# Editing an antibody against the PpiC domain of PrsA 1

Let's begin with a tyrosine. It sits in a loop of our target, the PpiC domain of foldase protein PrsA 1 from Lactobacillus johnsonii, where it joins histidines, leucines and an aspartate around an antibody phenylalanine.

Here is the target: QPEVTVQHILVSKKSTAEDVIKQLQDGGDFKKLAKKYSTDTATKNDAGKLPAFDSTDSTLDSSFKTAAFKLKTGEITTTPVKTQYGYHVIKMIK

And here is our starting antibody Fv: VH: QVQLVQSGAEVKKPGASVKVSCKAFGYTFTKSAIHWVRQAPGQGLEWVGWIFIYYDKTRYAQKFQGRVTMTRDTSISTAYMELSRLRSDDTAVYYCARQKDMFAPEMDSWGQGTMVTVSS VL: DIQMTQSPSSVSASVGDRVTIACQASQYVNEILNWYQQRPGKAPQLLIYKASTLQSGVPSRFSGSGSGTDFTLTINSLQPEDFATYYCQQAYDLPLTFGGGTKLEIK

Modelled complex:
């Protein structure tokens, strides 16, 4: 299974995730938005970048993986991705 | 039941290194991070750093950068913290603690602590 | 680094009393604030996470509130086992940092 690398911004409220998506669609900087909004302490100051993963990664939520694998390089989720941790905005790097 | 069992107390001279182990039981070791937190006698808690087990990725508090190394051996569900160039103000109880979930940096299970004493 | 200030540093109270412990962050931490209890000679134990959510097995007499920079832990109807040291901890930004602790002693 091919590995992907993504960035993400995790927030507690759906409305915040929708606002982040809108700002990204308006040309906003993913790195700055991750630092400002993300509650993922591990990645918020690293542009939201996660370690590479494939479909067999057992540490990531299935809804997260499904949403990530649908993205083409450079694409961003247009609807917040819900997990038990809150709402994710995901960008495909490669 | 989740349980973290740490190695026994250590007495070290200044300039030496110490390696503390933390063996995990009762959960899938690779699904979360292990934190290391220390407590000097009569003092509060101080975060040393963490390791994300699945990815073998570490982050350390800046004051320990260059002196601490966190590793793990997934075959025996054990995390390690090695602190080098010890000095007397490194005397403390060192705890390992499990992160509750991947994105939730809450330390929900703690080891019993390992006393490290640095004296000449 | 985000500095966490607890007050008071100690409090003396009787069984049955209500006690409130304050915690202030030097910077905004959203609701990413945890509370731990540490009994003498023991490791800390998680009481509350995300400012107000009780950890499994924690009695309902414990509650937490706050967001942003100002947080409180409240213990209603103190029991003998509640005499311990309490720490807040922000998990919003690295390094993770703890408050200085509040020692709860029997009057």
């Amino acid at each position: 299974q091919p590995e992907v690398t993504v960035q993400h911004i995790l927030v507690s409220k759906k409305s915040t995730a929708e606002d982040v998506i809108k700002q990204l669609q308006d040309g906003g900087d993913f790195k700055k938005l991750a630092k400002k909004y993300s509650t993922d302490t591990a990645t918020k100051n690293d542009a939201g970048k996660l370690p590479a993963f494939d479909s067999t990664d057992s540490t990531l939520d299935s809804s997260f993986k499904t949403a990530a694998f649908k993205l083409k390089t450079g694409e961003i989720t247009t609807t917040p991705v819900k997990t038990q941790y809150g709402y994710h905005v995901i960008k495909m790097i490669k | 039941q989740v349980q973290l069992v740490q190695s026994g107390a250590e007495v070290k001279k200044p300039g030496a290194s110490v390696k503390v182990s933390c063996k995990a039981f009762g959960y899938t070791f690779t699904k979360s991070a292990i934190h290391w937190v220390r407590q000097a006698p009569g003092q509060g808690l101080e975060w040393v750093g963490w390791i994300f087990i699945y990815y073998d990725k570490t982050r350390y508090a800046q004051k320990f950068q260059g002196r601490v190394t966190m590793t793990r051996d997934t075959s025996i569900s054990t995390a390690y913290m090695e602190l080098s160039r010890l000095r007397s103000d490194d005397t403390a109880v060192y705890y390992c603690a499990r992160q509750k979930d991947m994105f939730a940096p809450e330390m929900d299970s703690w080891g019993q602590g390992t006393m490290v004493t640095v004296s000449s | 680094d985000i500095q966490m200030t607890q007050s008071p540093s100690s409090v003396s109270a009787s069984v049955g009393d209500r006690v409130t412990i304050a915690c202030q962050a030097s910077q905004y931490v959203n609701e990413i604030l945890n509370w731990y209890q540490q009994r003498p000679g023991k490791a800390p134990q998680l009481l509350i996470y995300k400012a107000s959510t009780l950890q499994s097995g924690v009695p309902s007499r414990f509650s937490g509130s706050g967001s942003g920079t100002d947080f409180t832990l409240t213990i209603n109807s103190l029991q003998p086992e509640d005499f311990a040291t309490y720490y807040c901890q922000q998990a919003y930004d690295l390094p993770l940092t703890f408050g200085g602790g509040t020692k709860l002693e029997i009057k």

Every structure and outcome we discuss comes from a computer prediction, with nothing measured at the bench. Residues are numbered sequentially along each chain, without an antibody numbering scheme. Each step edits the best design so far, which we call the reference, and is compared with it.

## Step 1: Heavy-chain Tyr55Lys

We start in CDR-H2, putting lysine in place of a tyrosine that rests on target Pro51 and hydrogen-bonds to target Asp57 and Thr59. Computed binding drops sharply. The model cannot place this antibody with confidence, so we have no new contacts to trust. Presumably a flexible, charged chain cannot replace the ring and its hydroxyl.

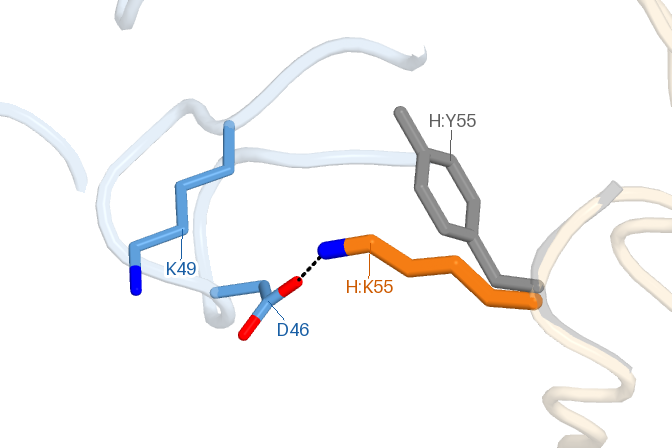
Heavy-chain Tyr55Lys, with the old binder overlaid on the new pose, the old side chain gray, the new one orange, and target Asp46 and Lys49 blue. The close-ups each come from a single predicted structure, whose polar contacts are dashed; a bond that most other predictions lack is treated as absent in the text.

## Step 2: Light-chain Asn30Asp

This CDR-L1 asparagine only grazes target Thr39. With aspartate, the prediction is about level, and we keep the reference. The new residue brushes target Ser12 and Thr39, probably too lightly for its charge to matter.

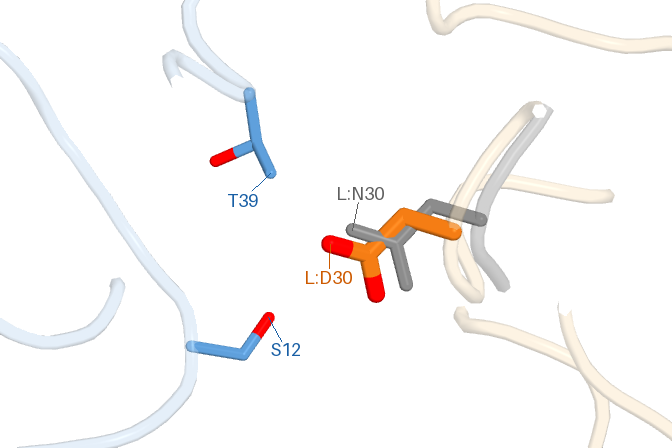
Light-chain Asn30Asp with target Ser12 and Thr39.

## Step 3: Heavy-chain Arg59Val

In CDR-H2, valine replaces an arginine that hydrogen-bonds to the backbone of target Ala42. The design comes out behind in the prediction. Valine finds no lasting contact, likely because it is short and its side chain has no hydrogen-bond donor.

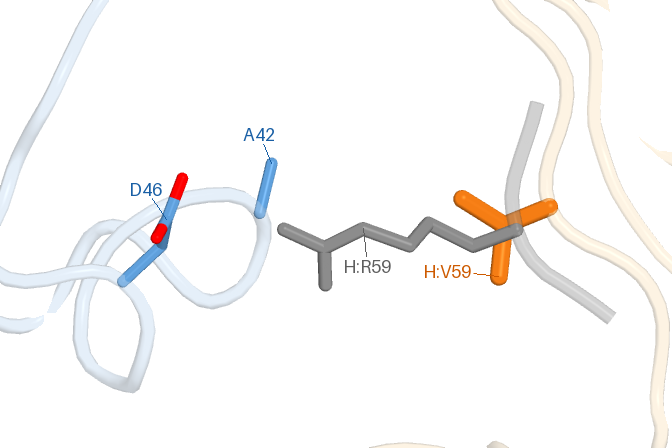
Heavy-chain Arg59Val with target Ala42 and Asp46.

## Step 4: Heavy-chain Tyr54Asp

Now take the CDR-H2 tyrosine lying against target Asp57 and Thr59, and make it aspartate. By the model, this antibody is less likely to bind. The aspartate makes no steady contact, and heavy-chain Tyr55 and Arg59 lose their hydrogen bonds to the target. Removing the ring and putting an acid near target Asp57 may unsettle the loop.

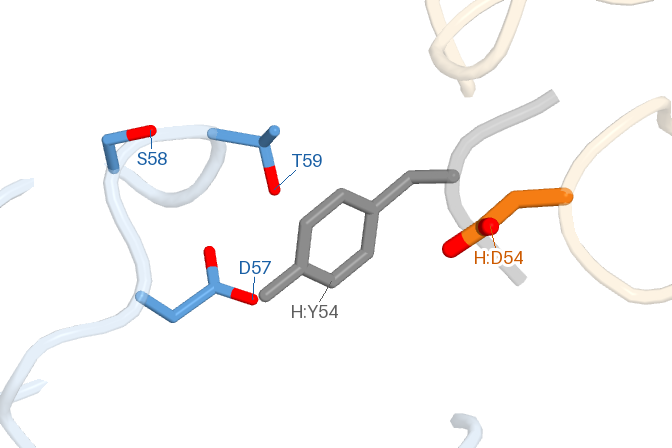
Heavy-chain Tyr54Asp with target Asp57, Ser58 and Thr59.

## Step 5: Light-chain Tyr92Leu

Over in CDR-L3, a tyrosine leaning on target Lys44 becomes leucine. Computed binding goes up, and this is our new reference. Leucine keeps that contact, while neighboring light-chain Asp93 gains a salt bridge to the same lysine. Perhaps the smaller nonpolar side chain lets the loop fit more comfortably.

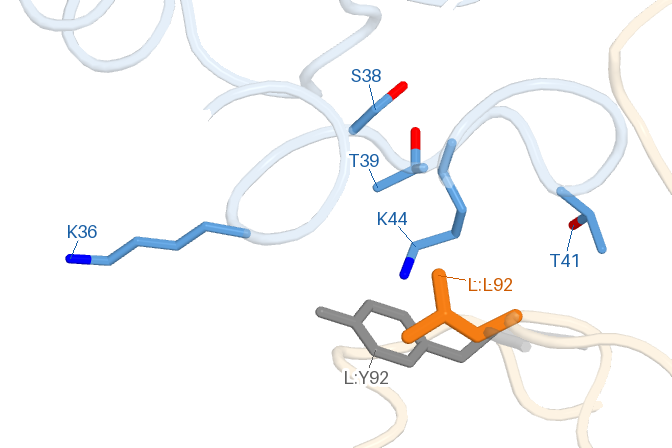
Light-chain Tyr92Leu with target Thr39, Thr41 and Lys44.

## Step 6: Light-chain Leu92Lys

What if that leucine, still against target Lys44, becomes lysine? The design falls far behind in the prediction. Its backbone hydrogen-bonds to target Thr41, but its positive charge sits close to target Lys44, making repulsion the likely problem. Heavy-chain Trp50, Phe52 and Phe103 also lose contacts along that target loop.

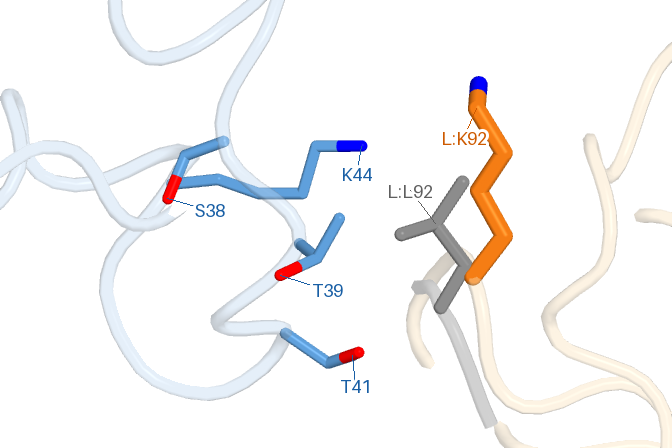
Light-chain Leu92Lys with target Ser38, Thr39, Thr41 and Lys44.

## Step 7: Heavy-chain Met102Arg

In CDR-H3, we swap arginine for a methionine that just skims target Thr59, Leu60 and Tyr85. The result is superior by the score, so we carry it forward. Arginine lies against target Thr59 and Tyr85 and hydrogen-bonds to the threonine. Its long stem and polar tip seem to suit these partly polar neighbors.

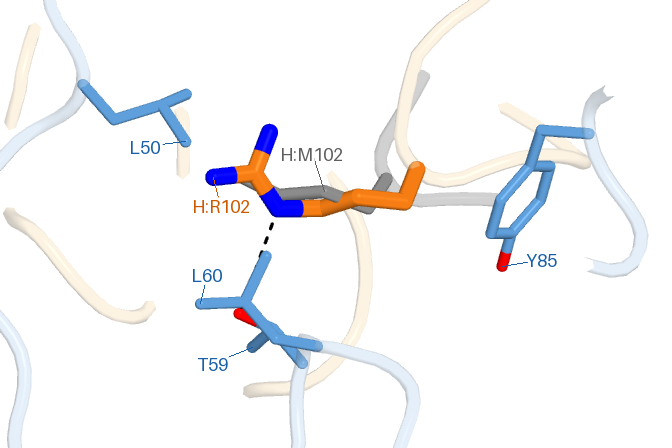
Heavy-chain Met102Arg with target Leu50, Thr59, Leu60 and Tyr85.

## Step 8: Heavy-chain Lys31Tyr

Next, tyrosine replaces a CDR-H1 lysine in faint contact with target Ser58 and Thr59. Computed binding hardly moves, and the reference stays. The ring settles on target Ser58, and CDR-H3 gains hydrogen bonds to the target backbone. The contacts don't explain why this brings no gain.

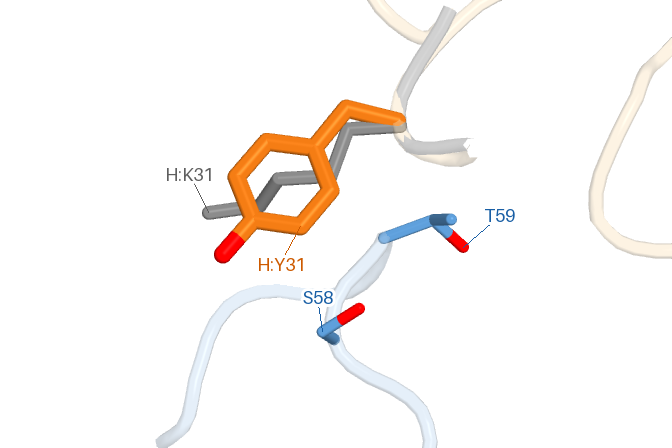
Heavy-chain Lys31Tyr with target Ser58 and Thr59.

## Step 9: Light-chain Leu92Lys

With heavy-chain Arg102 now present, we again change the CDR-L3 leucine beside target Lys44 to lysine. This design is inferior by the score. The two positive charges are close once more, and heavy-chain Arg59 loses its bond to target Ala42. Seeing a setback in both backgrounds strengthens the case for repulsion.

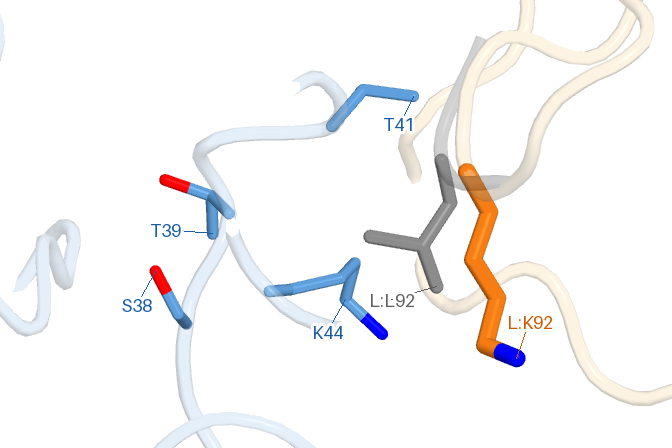
Light-chain Leu92Lys with target Ser38, Thr39, Thr41 and Lys44.

## Step 10: Heavy-chain Tyr54Glu

Return to the CDR-H2 tyrosine on target Asp57 and Thr59, this time with glutamate. Computed binding goes down. Glutamate reaches the threonine but not the aspartate, and heavy-chain Arg102 gives up its packing against target Thr59 and Tyr85. With either acid, the cost could lie in the charge, the missing ring, or both.

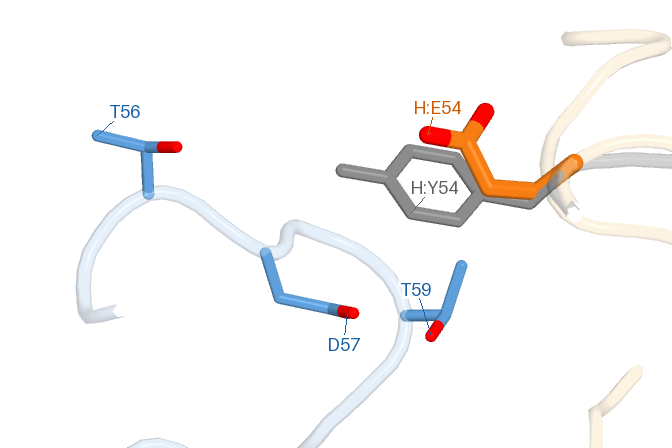
Heavy-chain Tyr54Glu with target Thr56, Asp57 and Thr59.

## Step 11: Light-chain Asp93Asn

This CDR-L3 aspartate forms a salt bridge with target Lys44 and a hydrogen bond with target Asn45. Its neutral counterpart, asparagine, comes out slightly ahead in the prediction and joins the reference. The hydrogen bond survives and the salt bridge goes.

Elsewhere, heavy-chain Lys31 bonds to the backbone of target Ser58, heavy-chain Phe103 reaches target Leu50, and heavy-chain Ala104 takes over from Arg102 against target Tyr85. These shifts may account for the small gain, and the salt bridge appears dispensable.

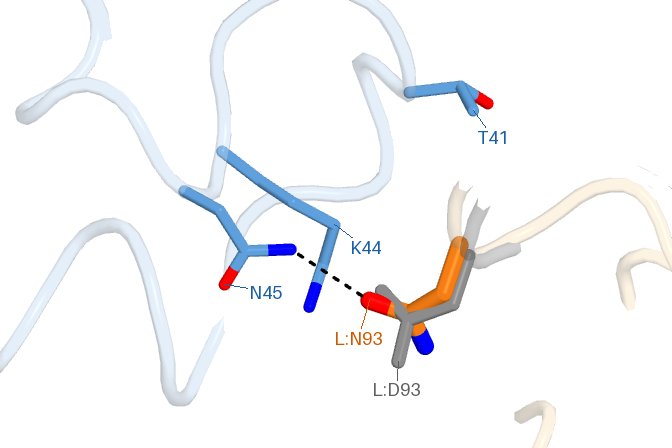
Light-chain Asp93Asn with target Thr41, Lys44 and Asn45.

## Step 12: Heavy-chain Ala104Ser

Let's add a hydroxyl to that CDR-H3 alanine against target Tyr85. By the model, the antibody is about as likely to bind, so alanine stays. Serine only brushes the tyrosine, while the backbone of heavy-chain Arg102 gains a hydrogen bond to it. Small losses and gains may cancel.

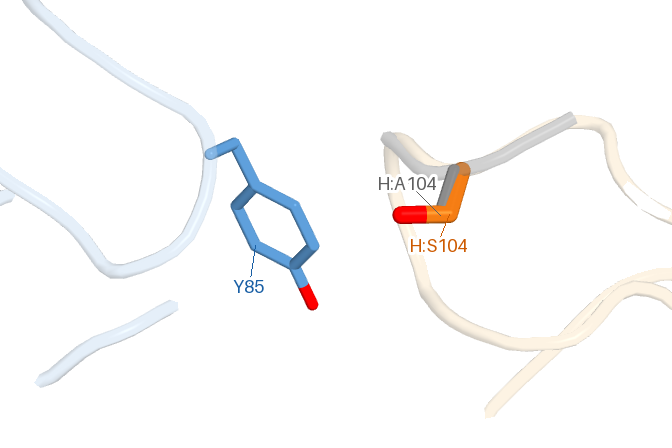
Heavy-chain Ala104Ser with target Tyr85.

## Step 13: Heavy-chain Phe103Trp

Here is the phenylalanine from our opening, reaching from CDR-H3 among target His8, Leu10, Asp40, Leu50, Leu60, Tyr85 and His88. With tryptophan, the design comes out behind in the prediction. Yet the larger ring keeps those neighbors, adds target Phe64 and hydrogen-bonds to target Asp61. Heavy-chain Lys31 loses its bond to target Ser58, but that also happens in step 12 without evident cost. Crowding is possible, though the contacts don't establish it.

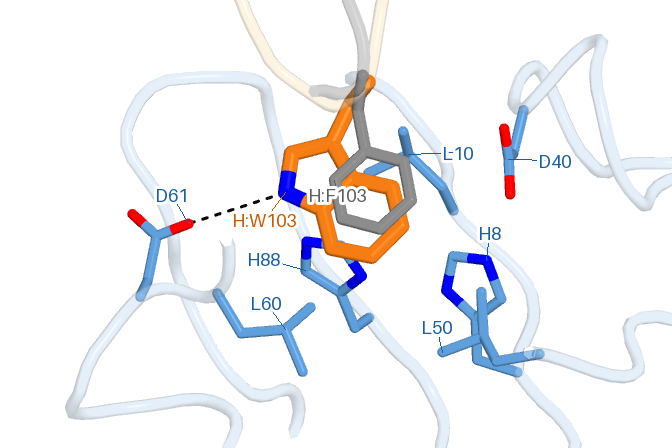
Heavy-chain Phe103Trp with target His8, Leu10, Asp40, Leu50, Leu60, Asp61 and His88.

## Step 14: Heavy-chain Tyr55Trp

We also try tryptophan for the CDR-H2 tyrosine that covers target Pro51 and bonds to target Asp57 and Thr59. Computed binding falls. Tryptophan touches target Thr43 and Pro51 but makes neither hydrogen bond, and heavy-chain Tyr54 rearranges its contacts. An aromatic ring alone seems insufficient here.

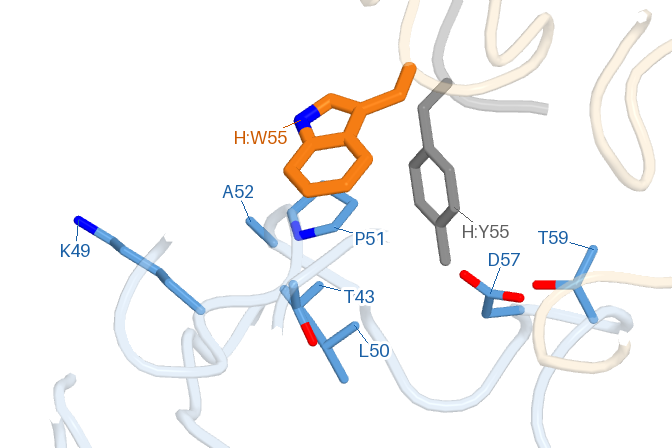
Heavy-chain Tyr55Trp with target Thr43, Pro51, Asp57 and Thr59.

## Step 15: Light-chain Asn93Tyr

Back in CDR-L3, the asparagine bonded to target Asn45 becomes tyrosine. The designs are roughly tied by the score, and we retain asparagine. Tyrosine trades the hydrogen bond for packing against target Lys44, suggesting that either kind of contact can serve.

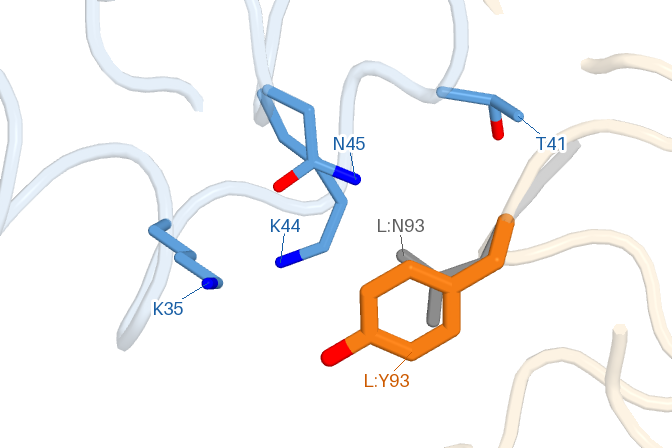
Light-chain Asn93Tyr with target Lys35, Thr41, Lys44 and Asn45.

## Step 16: Light-chain Asn30Ser

Now we shorten the CDR-L1 asparagine that grazes target Thr39 to serine. The model finds this antibody less likely to bind. Serine has no stable contact, light-chain Ile32 comes off target Thr39, and heavy-chain Ala104 comes off target Tyr85. Since aspartate is tolerated, a side chain of asparagine's size and shape may help support the loop.

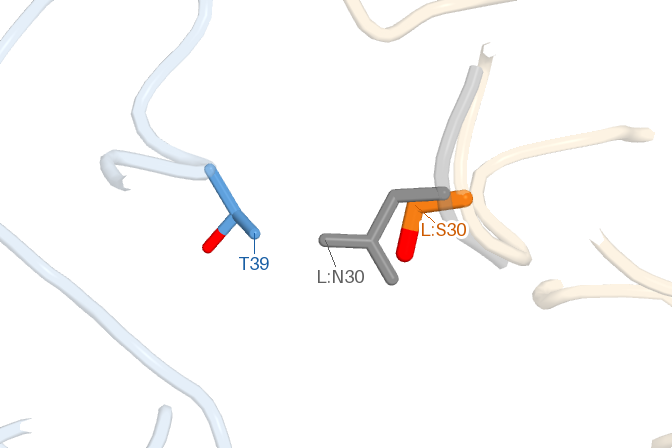
Light-chain Asn30Ser with target Thr39.

## Step 17: Heavy-chain Tyr55Val

Consider valine for the CDR-H2 tyrosine that meets target Pro51, Asp57 and Thr59. The result is far inferior by the score. Valine still touches the proline, but the hydrogen bonds vanish, and heavy-chain Tyr54 loses its packing against target Asp57 and Thr59. Together with lysine and tryptophan, this suggests that the position needs a hydroxyl held out on a ring.

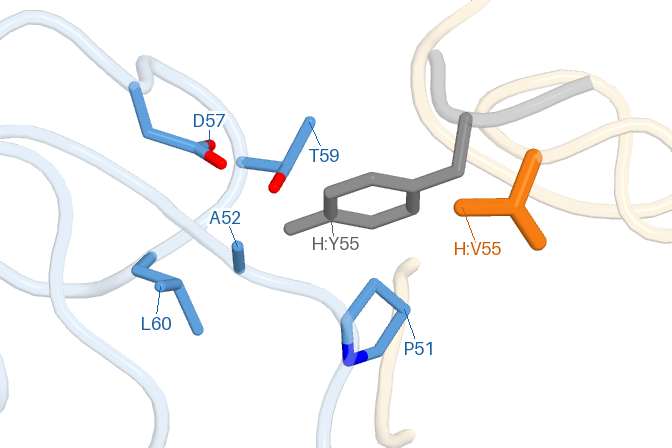
Heavy-chain Tyr55Val with target Pro51, Asp57 and Thr59.

## Heavy-chain Met102Arg + light-chain Tyr92Leu + light-chain Asp93Asn

Our best design is the reference from step 11, which carries these three edits. It comes out far ahead of the start in the prediction, and its interface is modelled with confidence.

Here is its sequence: VH: QVQLVQSGAEVKKPGASVKVSCKAFGYTFTKSAIHWVRQAPGQGLEWVGWIFIYYDKTRYAQKFQGRVTMTRDTSISTAYMELSRLRSDDTAVYYCARQKDRFAPEMDSWGQGTMVTVSS VL: DIQMTQSPSSVSASVGDRVTIACQASQYVNEILNWYQQRPGKAPQLLIYKASTLQSGVPSRFSGSGSGTDFTLTINSLQPEDFATYYCQQALNLPLTFGGGTKLEIK

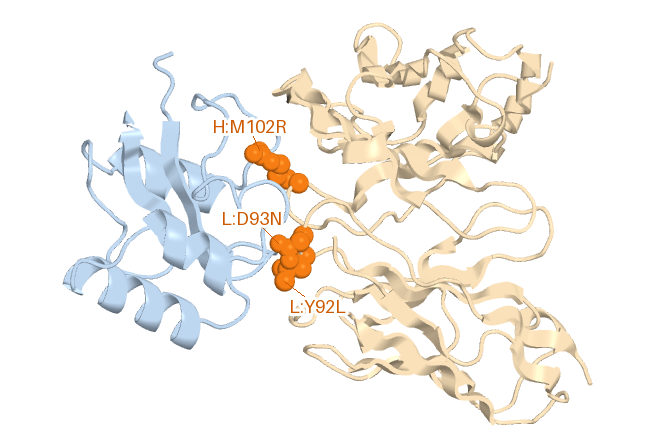
The whole final complex, with the target pale blue, the binder pale orange, and side chains that differ from the start as orange spheres.

## What this target wants from a binder

So what should we take home? The predictions favor an interface built around heavy-chain aromatics. At heavy-chain 103, phenylalanine fits among the target's histidines, leucines and Tyr85, and is preferred to tryptophan despite the larger ring's extra contacts. Heavy-chain 55 favors tyrosine, which both covers target Pro51 and bonds to target Asp57 and Thr59. Heavy-chain 54 favors tyrosine over either acid.

Around these rings, the model prefers long hydrogen-bond donors: arginine at heavy-chain 59 for the backbone of target Ala42, and at heavy-chain 102 for target Thr59.

At light-chain 92, the predictions favor leucine against target Lys44. Light-chain 93 is more permissive, with asparagine slightly ahead of aspartate and about level with tyrosine. Light-chain 30 accepts asparagine or aspartate, and the edits tried at heavy-chain 31 and 104 make little difference.

For predicted binding, avoid a positive charge at light-chain 92, acids at heavy-chain 54, extra bulk at heavy-chain 103, and shortening heavy-chain 59 or light-chain 30. Above all, keep both the ring and the hydroxyl of heavy-chain Tyr55.